# Substitutions in a nanobody against a dinitrogenase iron-molybdenum cofactor biosynthesis protein

The site on this bacterial dinitrogenase iron-molybdenum cofactor biosynthesis protein posed a mixed chemical problem. Hydrophobic side chains lay among acids, lysines and asparagines, across helix, strand and loop. A nanobody had to cover the nonpolar patches while compensating any polar groups it took out of water.

Target sequence: MRIAFTVFDKDKMIIDESFGRAKLFLVYDSGEKKWEEFENVQNFKAPQGAGLQAAQTIINANVDVVISKNIGPKAFNLLRSQNIKIYTTDEKDIKIVLKLFLEGKLEELKDPNQFGMG

Starting nanobody (VHH): QVQLVESGGGVVQAGGSLRLSCAASGSNLYESYAAWYRQAPGNVRRLVAAITAFGDETNYEDSVRGRFTISRDNAENTVSLQMNSLKPEDTAIYYCNVKTLGGRNRDGENSWGQGTQVTVSS

Predicted structure:
């Protein structure tokens, strides 16, 4: 299972407040027990907003689960169209959040929780 | 649908041992959080031991630490509770709990066994 986190601070492993504007994603591969880093490359001239471009990066990384504090409707709907599950948390430490997910303690986000940010 | 079959309960004298087993069908236990809970007469159901999805990290209630061991057998798709140095206070109905983690093309599911009685006599 490949689990993606939006990253605010890679060195301290802190989750970003927003999905689309994170500078990078960390992906944990639970089968290989390894972390991968993906840059959130944004084309500011594209008609798609930051959230849709970020969601496409996640899709291209073969991700199964996204863990983000907040996500807008466009990004949410695109990820869900690929059957990618989205979980939310109030915890900021990525290592703690991963443990909570593996313990089944995170809540699946059934609807977007951030308007206008994609 | 995840279905759980518990076994290994019974009557044992204090100081004895029992091994509980929970066989799962319809889910891969390696990809699931698994736990044992117990409920003594007149009390609420409480966590005894747990093991994480995709790993071997375990957690135990303080009163059983060092006496009980939770384990997962991925080949047999079972989670077990080895109970050593049993005390009368361990008398309860023991329940298996499995939380299948939801991901791409898979919904999460929280499943419980029907319970198995453990009775520790003095």

All structures and binding outcomes here were computed, and no affinity was measured. Residues are numbered sequentially along each chain, without an antibody numbering scheme. A script chose the substitutions, and each variant was built on and compared with the running best.

## Variant 1: p.Thr52His

Binder Thr52, in CDR2, only grazed target Leu102 and Glu103. With histidine there, predicted affinity held level, and the starting design remained the running best. His52 lay against target Lys99 and Glu103 and hydrogen-bonded to the latter. The new bond may only have repaid the cost of removing water from both partners.

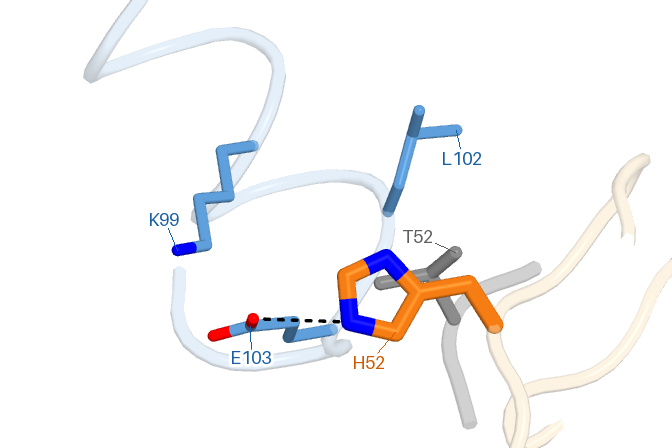
The p.Thr52His site with target Lys99, Leu102 and Glu103; in close-ups the old side chain is gray, the new one orange and the target's residues blue. Only one of the repeated predictions is pictured each time, with dashes for its possible hydrogen bonds; only those that persist from model to model count as bonds in the text.

## Variant 2: p.Arg104Tyr

Binder Arg104, in CDR3, formed a salt bridge and a backbone hydrogen bond with target Asp64. It also hydrogen-bonded to Asn62 and the Val63 backbone and rested against Asn83 and Ile84. Predicted affinity fell sharply, and tyrosine was dropped. The variant could not be placed reliably on the target, probably because a neutral ring cannot replace the charge and multiple hydrogen-bond donors of a guanidinium group.

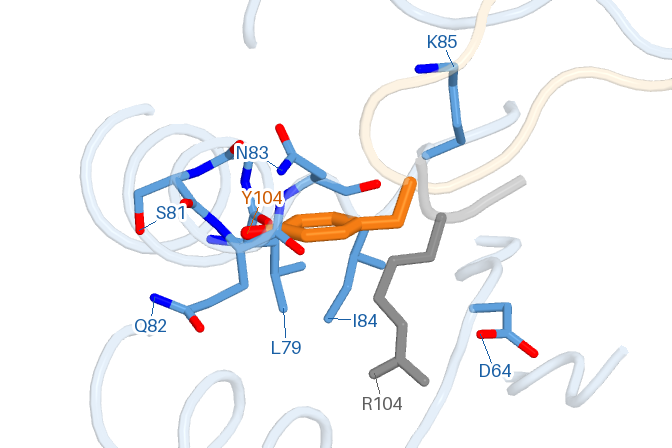
The p.Arg104Tyr variant overlaid on the earlier pose, with target Asp64, Asn83, Ile84 and Lys85.

## Variant 3: p.Phe54Tyr

Binder Phe54, in CDR2, covered target Met1 and Ser30. The variant was predicted to bind about as tightly, so phenylalanine stayed. Tyr54 preserved both contacts, reached target Leu102 and made a backbone hydrogen bond to Lys33. The shared aromatic ring seemed to do the useful work, with the hydroxyl adding little.

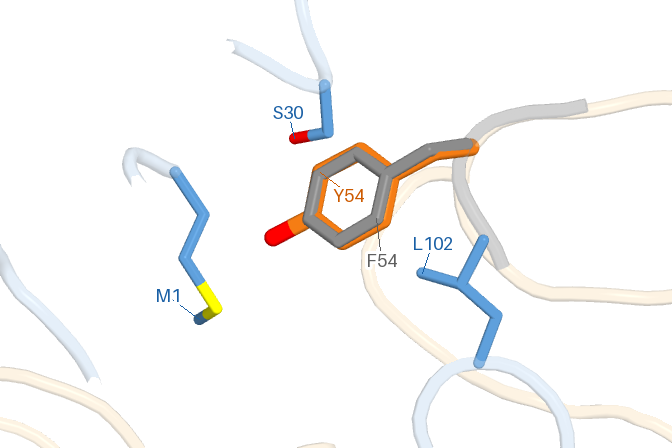
The p.Phe54Tyr site with target Met1, Ser30 and Leu102.

## Variant 4: p.Asn105Ser

Binder Asn105, in CDR3, sat against target Asn83 and hydrogen-bonded to it through both backbone and side chain. The serine variant was predicted to bind far more weakly and was discarded. Its placement was uncertain. Although polar, serine may be too short to reproduce the pairing with Asn83.

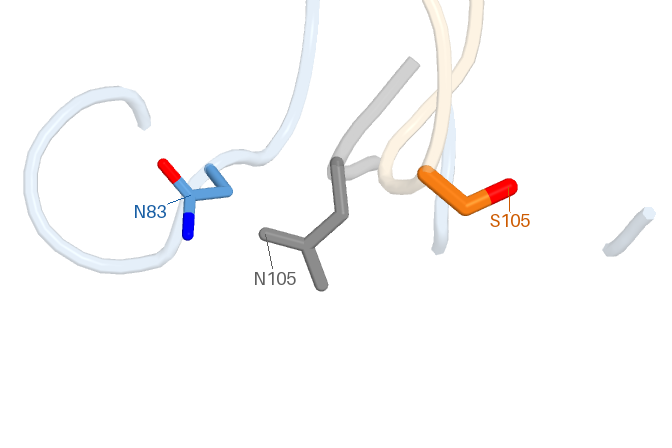
The p.Asn105Ser site with target Asn83.

## Variant 5: p.Gly103Trp + p.Arg104Glu

Binder Gly103, in CDR3, lightly brushed target Met1, Asp64, Val65, Asn83 and Lys85, while its neighbour Arg104 held the salt bridge to Asp64. Predicted affinity fell steeply, and neither substitution was kept. No dependable binding arrangement emerged. Glutamate could have repelled Asp64 and tryptophan could have crowded the loop, but their effects were not separable.

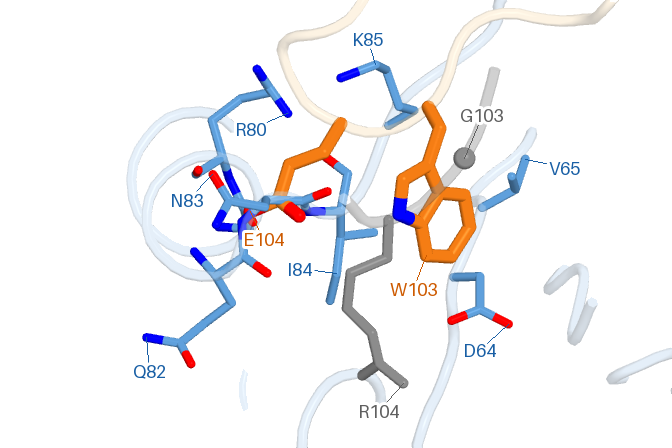
The p.Gly103Trp + p.Arg104Glu variant overlaid on the earlier pose, with target Asp64, Val65, Asn83 and Lys85.

## Variant 6: p.Asn105Asp

This substitution gave a negative charge to binder Asn105, the hydrogen-bonding partner of target Asn83. Predicted affinity was essentially unchanged, and asparagine stayed. Asp105 still touched and hydrogen-bonded to Asn83, though the backbone-to-backbone bond was gone. Set beside serine, this suggested that an asparagine-like shape and reach mattered more than neutrality.

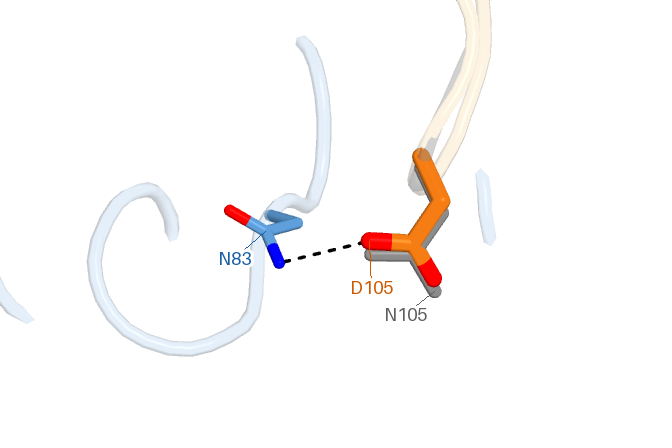
The p.Asn105Asp site with target Asn83.

## Variant 7: p.Tyr33Val

Binder Tyr33, in CDR1, leaned on target Glu103, a helix residue. Predicted affinity rose, and the valine variant became the running best. Val33 kept the Glu103 contact, and binder Lys99 gained a hydrogen bond to the backbone of target Gly104. The smaller side chain may have let neighbouring loops settle closer to the helix end.

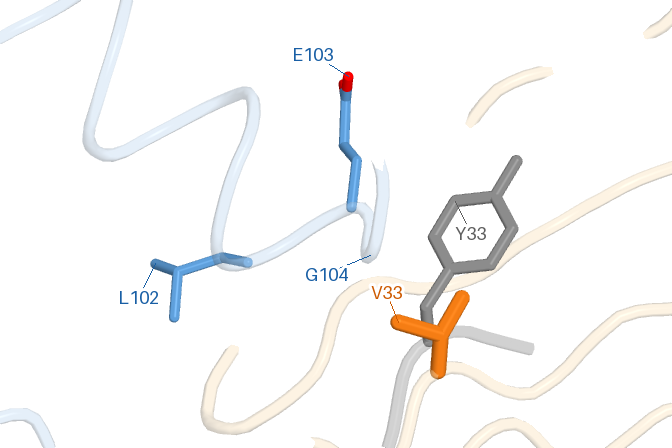
The p.Tyr33Val site with target Leu102, Glu103 and Gly104.

## Variant 8: p.Val33Asp

Binder Val33 offered target Glu103 a small nonpolar surface. With aspartate, the nanobody was predicted to bind much more weakly, so valine was retained. The model gave no trustworthy position for the binder. Since both tyrosine and valine had been accommodated, repulsion between neighbouring carboxylates was a likelier cause than size.

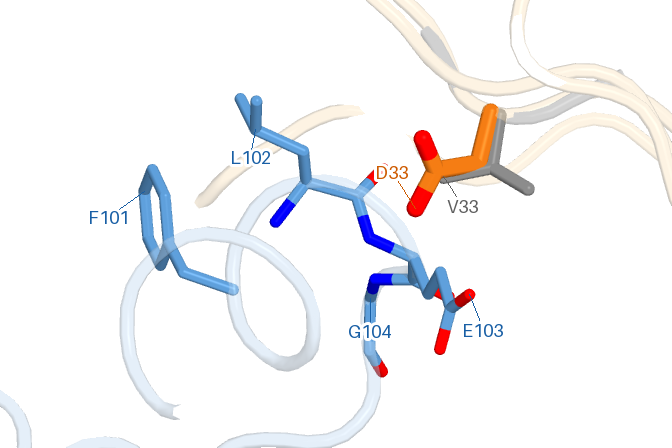
The p.Val33Asp variant overlaid on the earlier pose, with target Phe101, Leu102, Glu103 and Gly104.

## Variant 9: p.Val33Tyr + p.Asn105Gly

Binder Val33 touched target Glu103, and binder Asn105 paired with target Asn83. Predicted affinity fell, and the pair was set aside. Tyr33 still met Glu103, but Gly105 hardly reached Asn83. Binder Thr52 lost a contact with target Leu102, and binder Lys99 lost its bond to target Gly104. Undoing the valine gain and removing the amide could both have contributed.

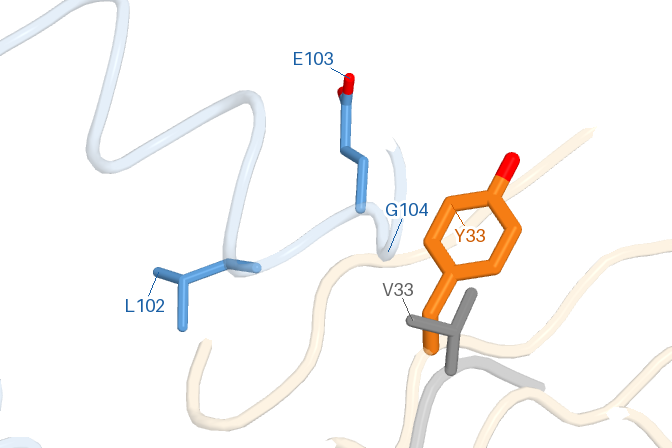
The p.Val33Tyr site with target Leu102, Glu103 and Gly104.

## Variant 10: p.Tyr30Ala + p.Arg104Phe

Binder Tyr30, in CDR1, skimmed target Ser30 and Lys33, while binder Arg104 engaged the loop around target Asp64. The variant was predicted to bind far more weakly and was not carried forward. Its docking was unreliable. Loss of arginine was the likelier cause, given the tyrosine result at 104, though the alanine was never tested alone.

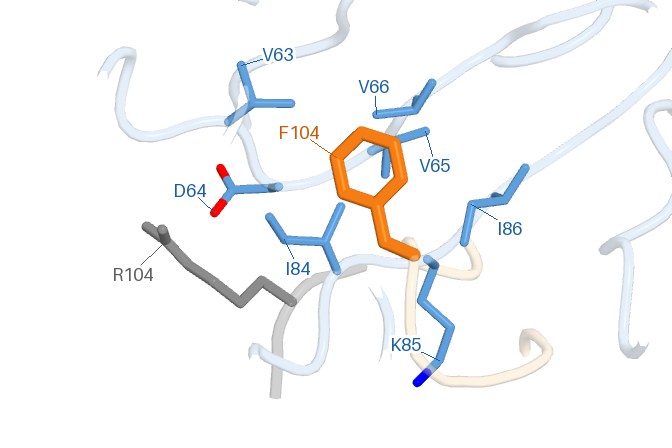
The p.Arg104Phe substitution, with the variant overlaid on the earlier pose, near target Val63, Asp64, Ile84 and Lys85.

## Variant 11: p.Thr52Pro + p.Gly102Ala

Binder Thr52 now rested on target Leu102 and Glu103, and binder Gly102, in CDR3, made a backbone hydrogen bond to target Tyr87. This variant was predicted to bind more tightly and became the running best.

Pro52 and Ala102 preserved those contacts, and the alanine also met target Lys85. Binder Gly103 gained a backbone hydrogen bond to Lys85, while binder Phe54 lost a contact with target Leu102. Both substitutions restrict backbone motion and may have lowered the cost of ordering the loops, but neither could be credited alone.

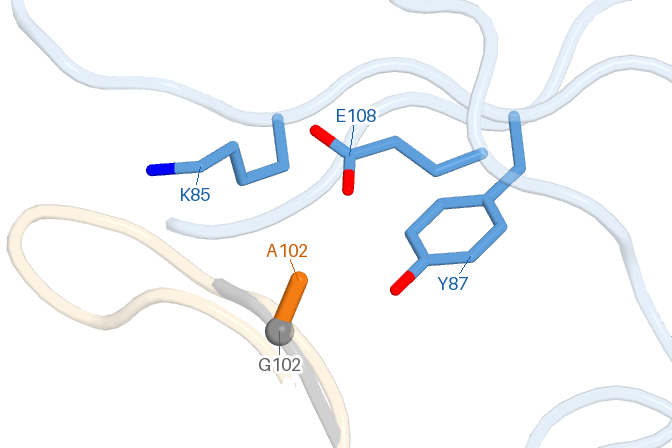
The p.Gly102Ala site with target Lys85, Tyr87 and Glu108.

## Variant 12: p.Leu101Val

Binder Leu101, in CDR3, nestled against target Phe101 and Leu102. Shortening it brought a large fall in predicted affinity, so leucine stayed. Val101 touched target Phe101 and Met1 but no longer Leu102. This hydrophobic patch apparently needed leucine's reach, and valine's branching near the backbone may also have disturbed the loop.

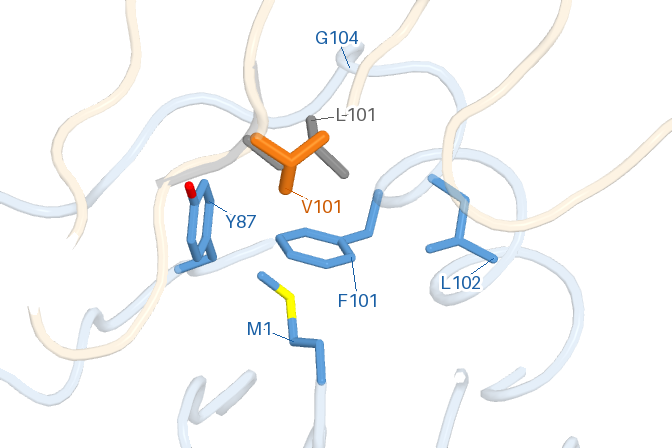
The p.Leu101Val site with target Met1, Tyr87, Phe101 and Leu102.

## Variant 13: p.Gly103Arg

Binder Gly103 hydrogen-bonded through its backbone to target Lys85. Predicted affinity fell heavily, and arginine was not adopted. Arg103 touched target Met1 and Asp64 without forming a salt bridge, and the Lys85 bond disappeared.

Binder Arg104 gained a bond to the target Gln82 backbone but lost its close fit against Asn62. Binder Ala102 lost its bond to target Tyr87, and binder Pro52 left target Leu102. Such scattered changes suggested that the long side chain had displaced the nanobody.

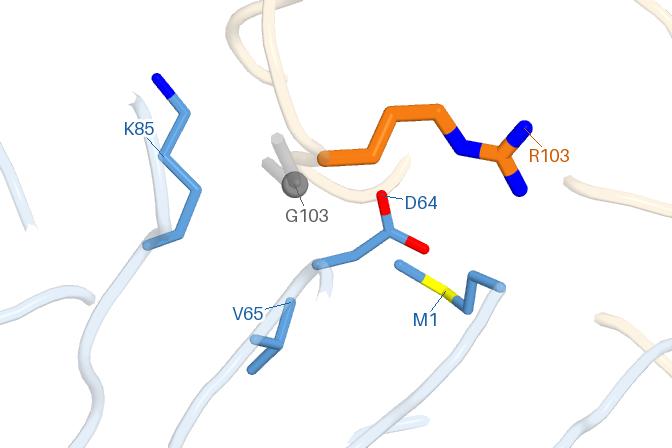
The p.Gly103Arg site with target Met1, Asp64, Val65 and Lys85.

## Variant 14: p.Gly103Ser

Here serine replaced binder Gly103, whose backbone was bonded to target Lys85. Predicted affinity rose, making this variant the running best. Ser103 gave up that bond and settled against target Met1, leaving the other contacts in place. A small side chain plausibly filled spare room without shifting the loop.

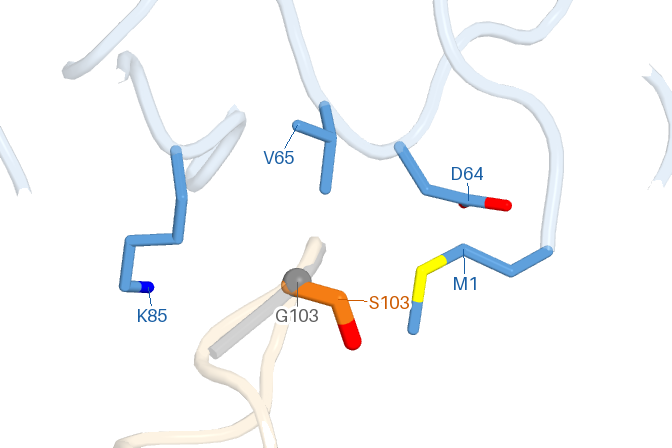
The p.Gly103Ser site with target Met1, Asp64, Val65 and Lys85.

## Variant 15: p.Gly55Ile + p.Asn105Val

Binder Gly55, in CDR2, had marginal contact with target Lys33, and binder Asn105 held its hydrogen bonds to target Asn83. The pair was predicted to bind much more weakly and was discarded. Neither new residue touched the target consistently.

Binder Ala102 shifted from target Lys85 and Tyr87 to Met1, and binder Leu101 took over the Tyr87 bond. Binder Phe54 replaced Pro52 against target Leu102. Valine's lack of a polar group fitted earlier results at 105, but isoleucine may have shared responsibility.

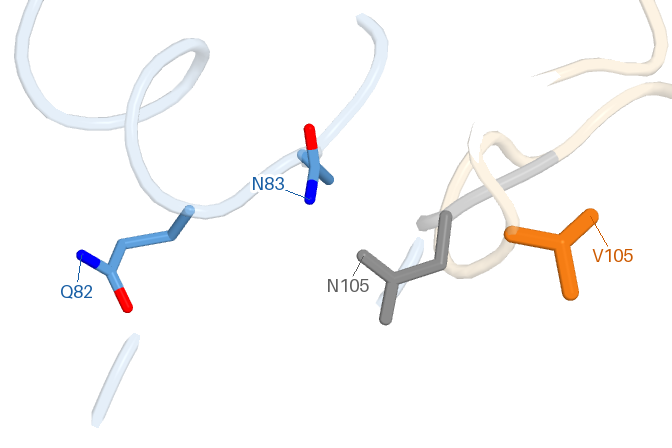
The p.Asn105Val site with target Gln82 and Asn83.

## Variant 16: p.Ser103Phe

Binder Ser103 lay against target Met1. With phenylalanine, predicted affinity fell, so serine was retained. Phe103 touched both Met1 and target Asp64, as arginine had. Extra contact brought no benefit, perhaps because the ring crowded the carboxylate that paired with binder Arg104.

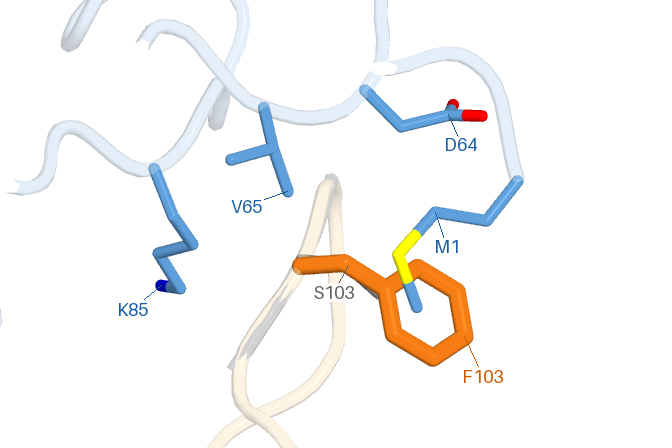
The p.Ser103Phe site with target Met1, Asp64, Val65 and Lys85.

## Variant 17: p.Gly55Arg

Binder Gly55 sat just within reach of target Lys33. Arginine left predicted affinity about where it was, and glycine stayed. Arg55 hydrogen-bonded to target Tyr28 and touched Leu102, but a salt bridge between binder Glu57 and target Lys99 was lost. The gains and the loss may have cancelled.

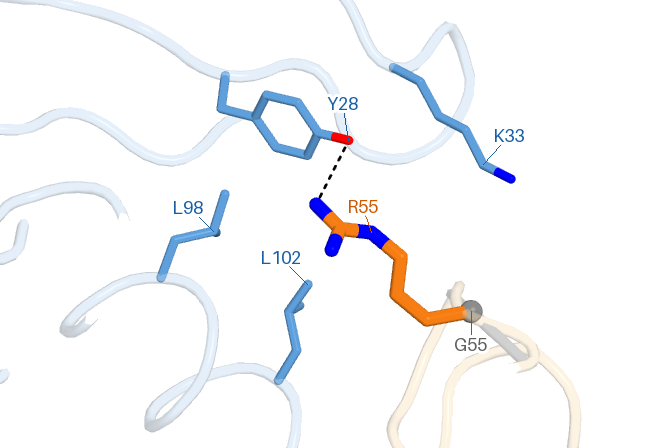
The p.Gly55Arg site with target Tyr28, Lys33, Leu98 and Leu102.

## Variant 18: p.Asn105Gly + p.Asp107Pro

Binder Asn105 hydrogen-bonded to target Asn83, and binder Asp107, also in CDR3, formed a salt bridge with target Lys85. Predicted affinity fell sharply, and both substitutions were dropped. The binder's position was left in doubt. Removing two polar side chains, and adding proline's backbone constraint, probably unsettled CDR3, though the share of each was unknown.

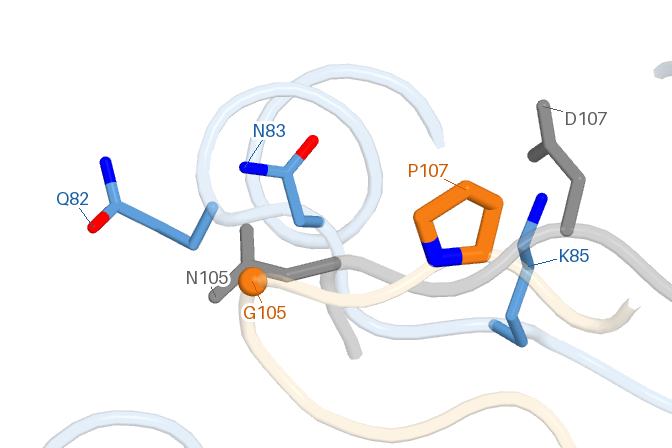
The p.Asn105Gly + p.Asp107Pro site with target Gln82, Asn83 and Lys85.

## The resulting design

The best design overall was variant 14, carrying p.Tyr33Val + p.Thr52Pro + p.Gly102Ala + p.Gly103Ser. It was predicted to bind far more tightly than the starting nanobody, and its interface was modelled with confidence.

Final nanobody: QVQLVESGGGVVQAGGSLRLSCAASGSNLYESVAAWYRQAPGNVRRLVAAIPAFGDETNYEDSVRGRFTISRDNAENTVSLQMNSLKPEDTAIYYCNVKTLASRNRDGENSWGQGTQVTVSS

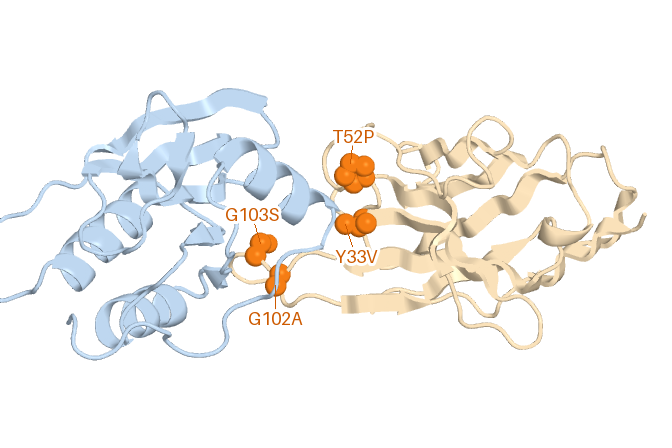
The whole final complex, with the target pale blue, the binder pale orange and the side chains that differ from the start as orange spheres.

## What this target wants from a binder

The predictions favored a polar CDR3 anchor. Binder Arg104 paired with target Asp64 and Asn62, and every variant lacking it fared far worse. Binder position 105 suited asparagine or the similarly shaped aspartate opposite target Asn83. Binder Asp107 and Glu57 paired with target Lys85 and Lys99, although neither acid was changed alone.

On the nonpolar side, they favored leucine at binder 101 against target Phe101 and Leu102, and an aromatic ring at binder 54 over target Met1 and Ser30. Compact residues suited the surrounding positions: valine at 33, serine at 103, and proline at 52 together with alanine at 102. Backbone groups added hydrogen bonds, joining binder Ala53 to target Leu102 and binder Ala102 to target Tyr87.

The predictions argued against an acid at binder 33 beside target Glu103, a shorter side chain at 101, bulk at 103, replacing Arg104, and small or nonpolar residues at 105. Extra hydrogen bonds from CDR2 brought no clear predicted gain. The favored designs refined the fit with small side chains and left the established anchors intact.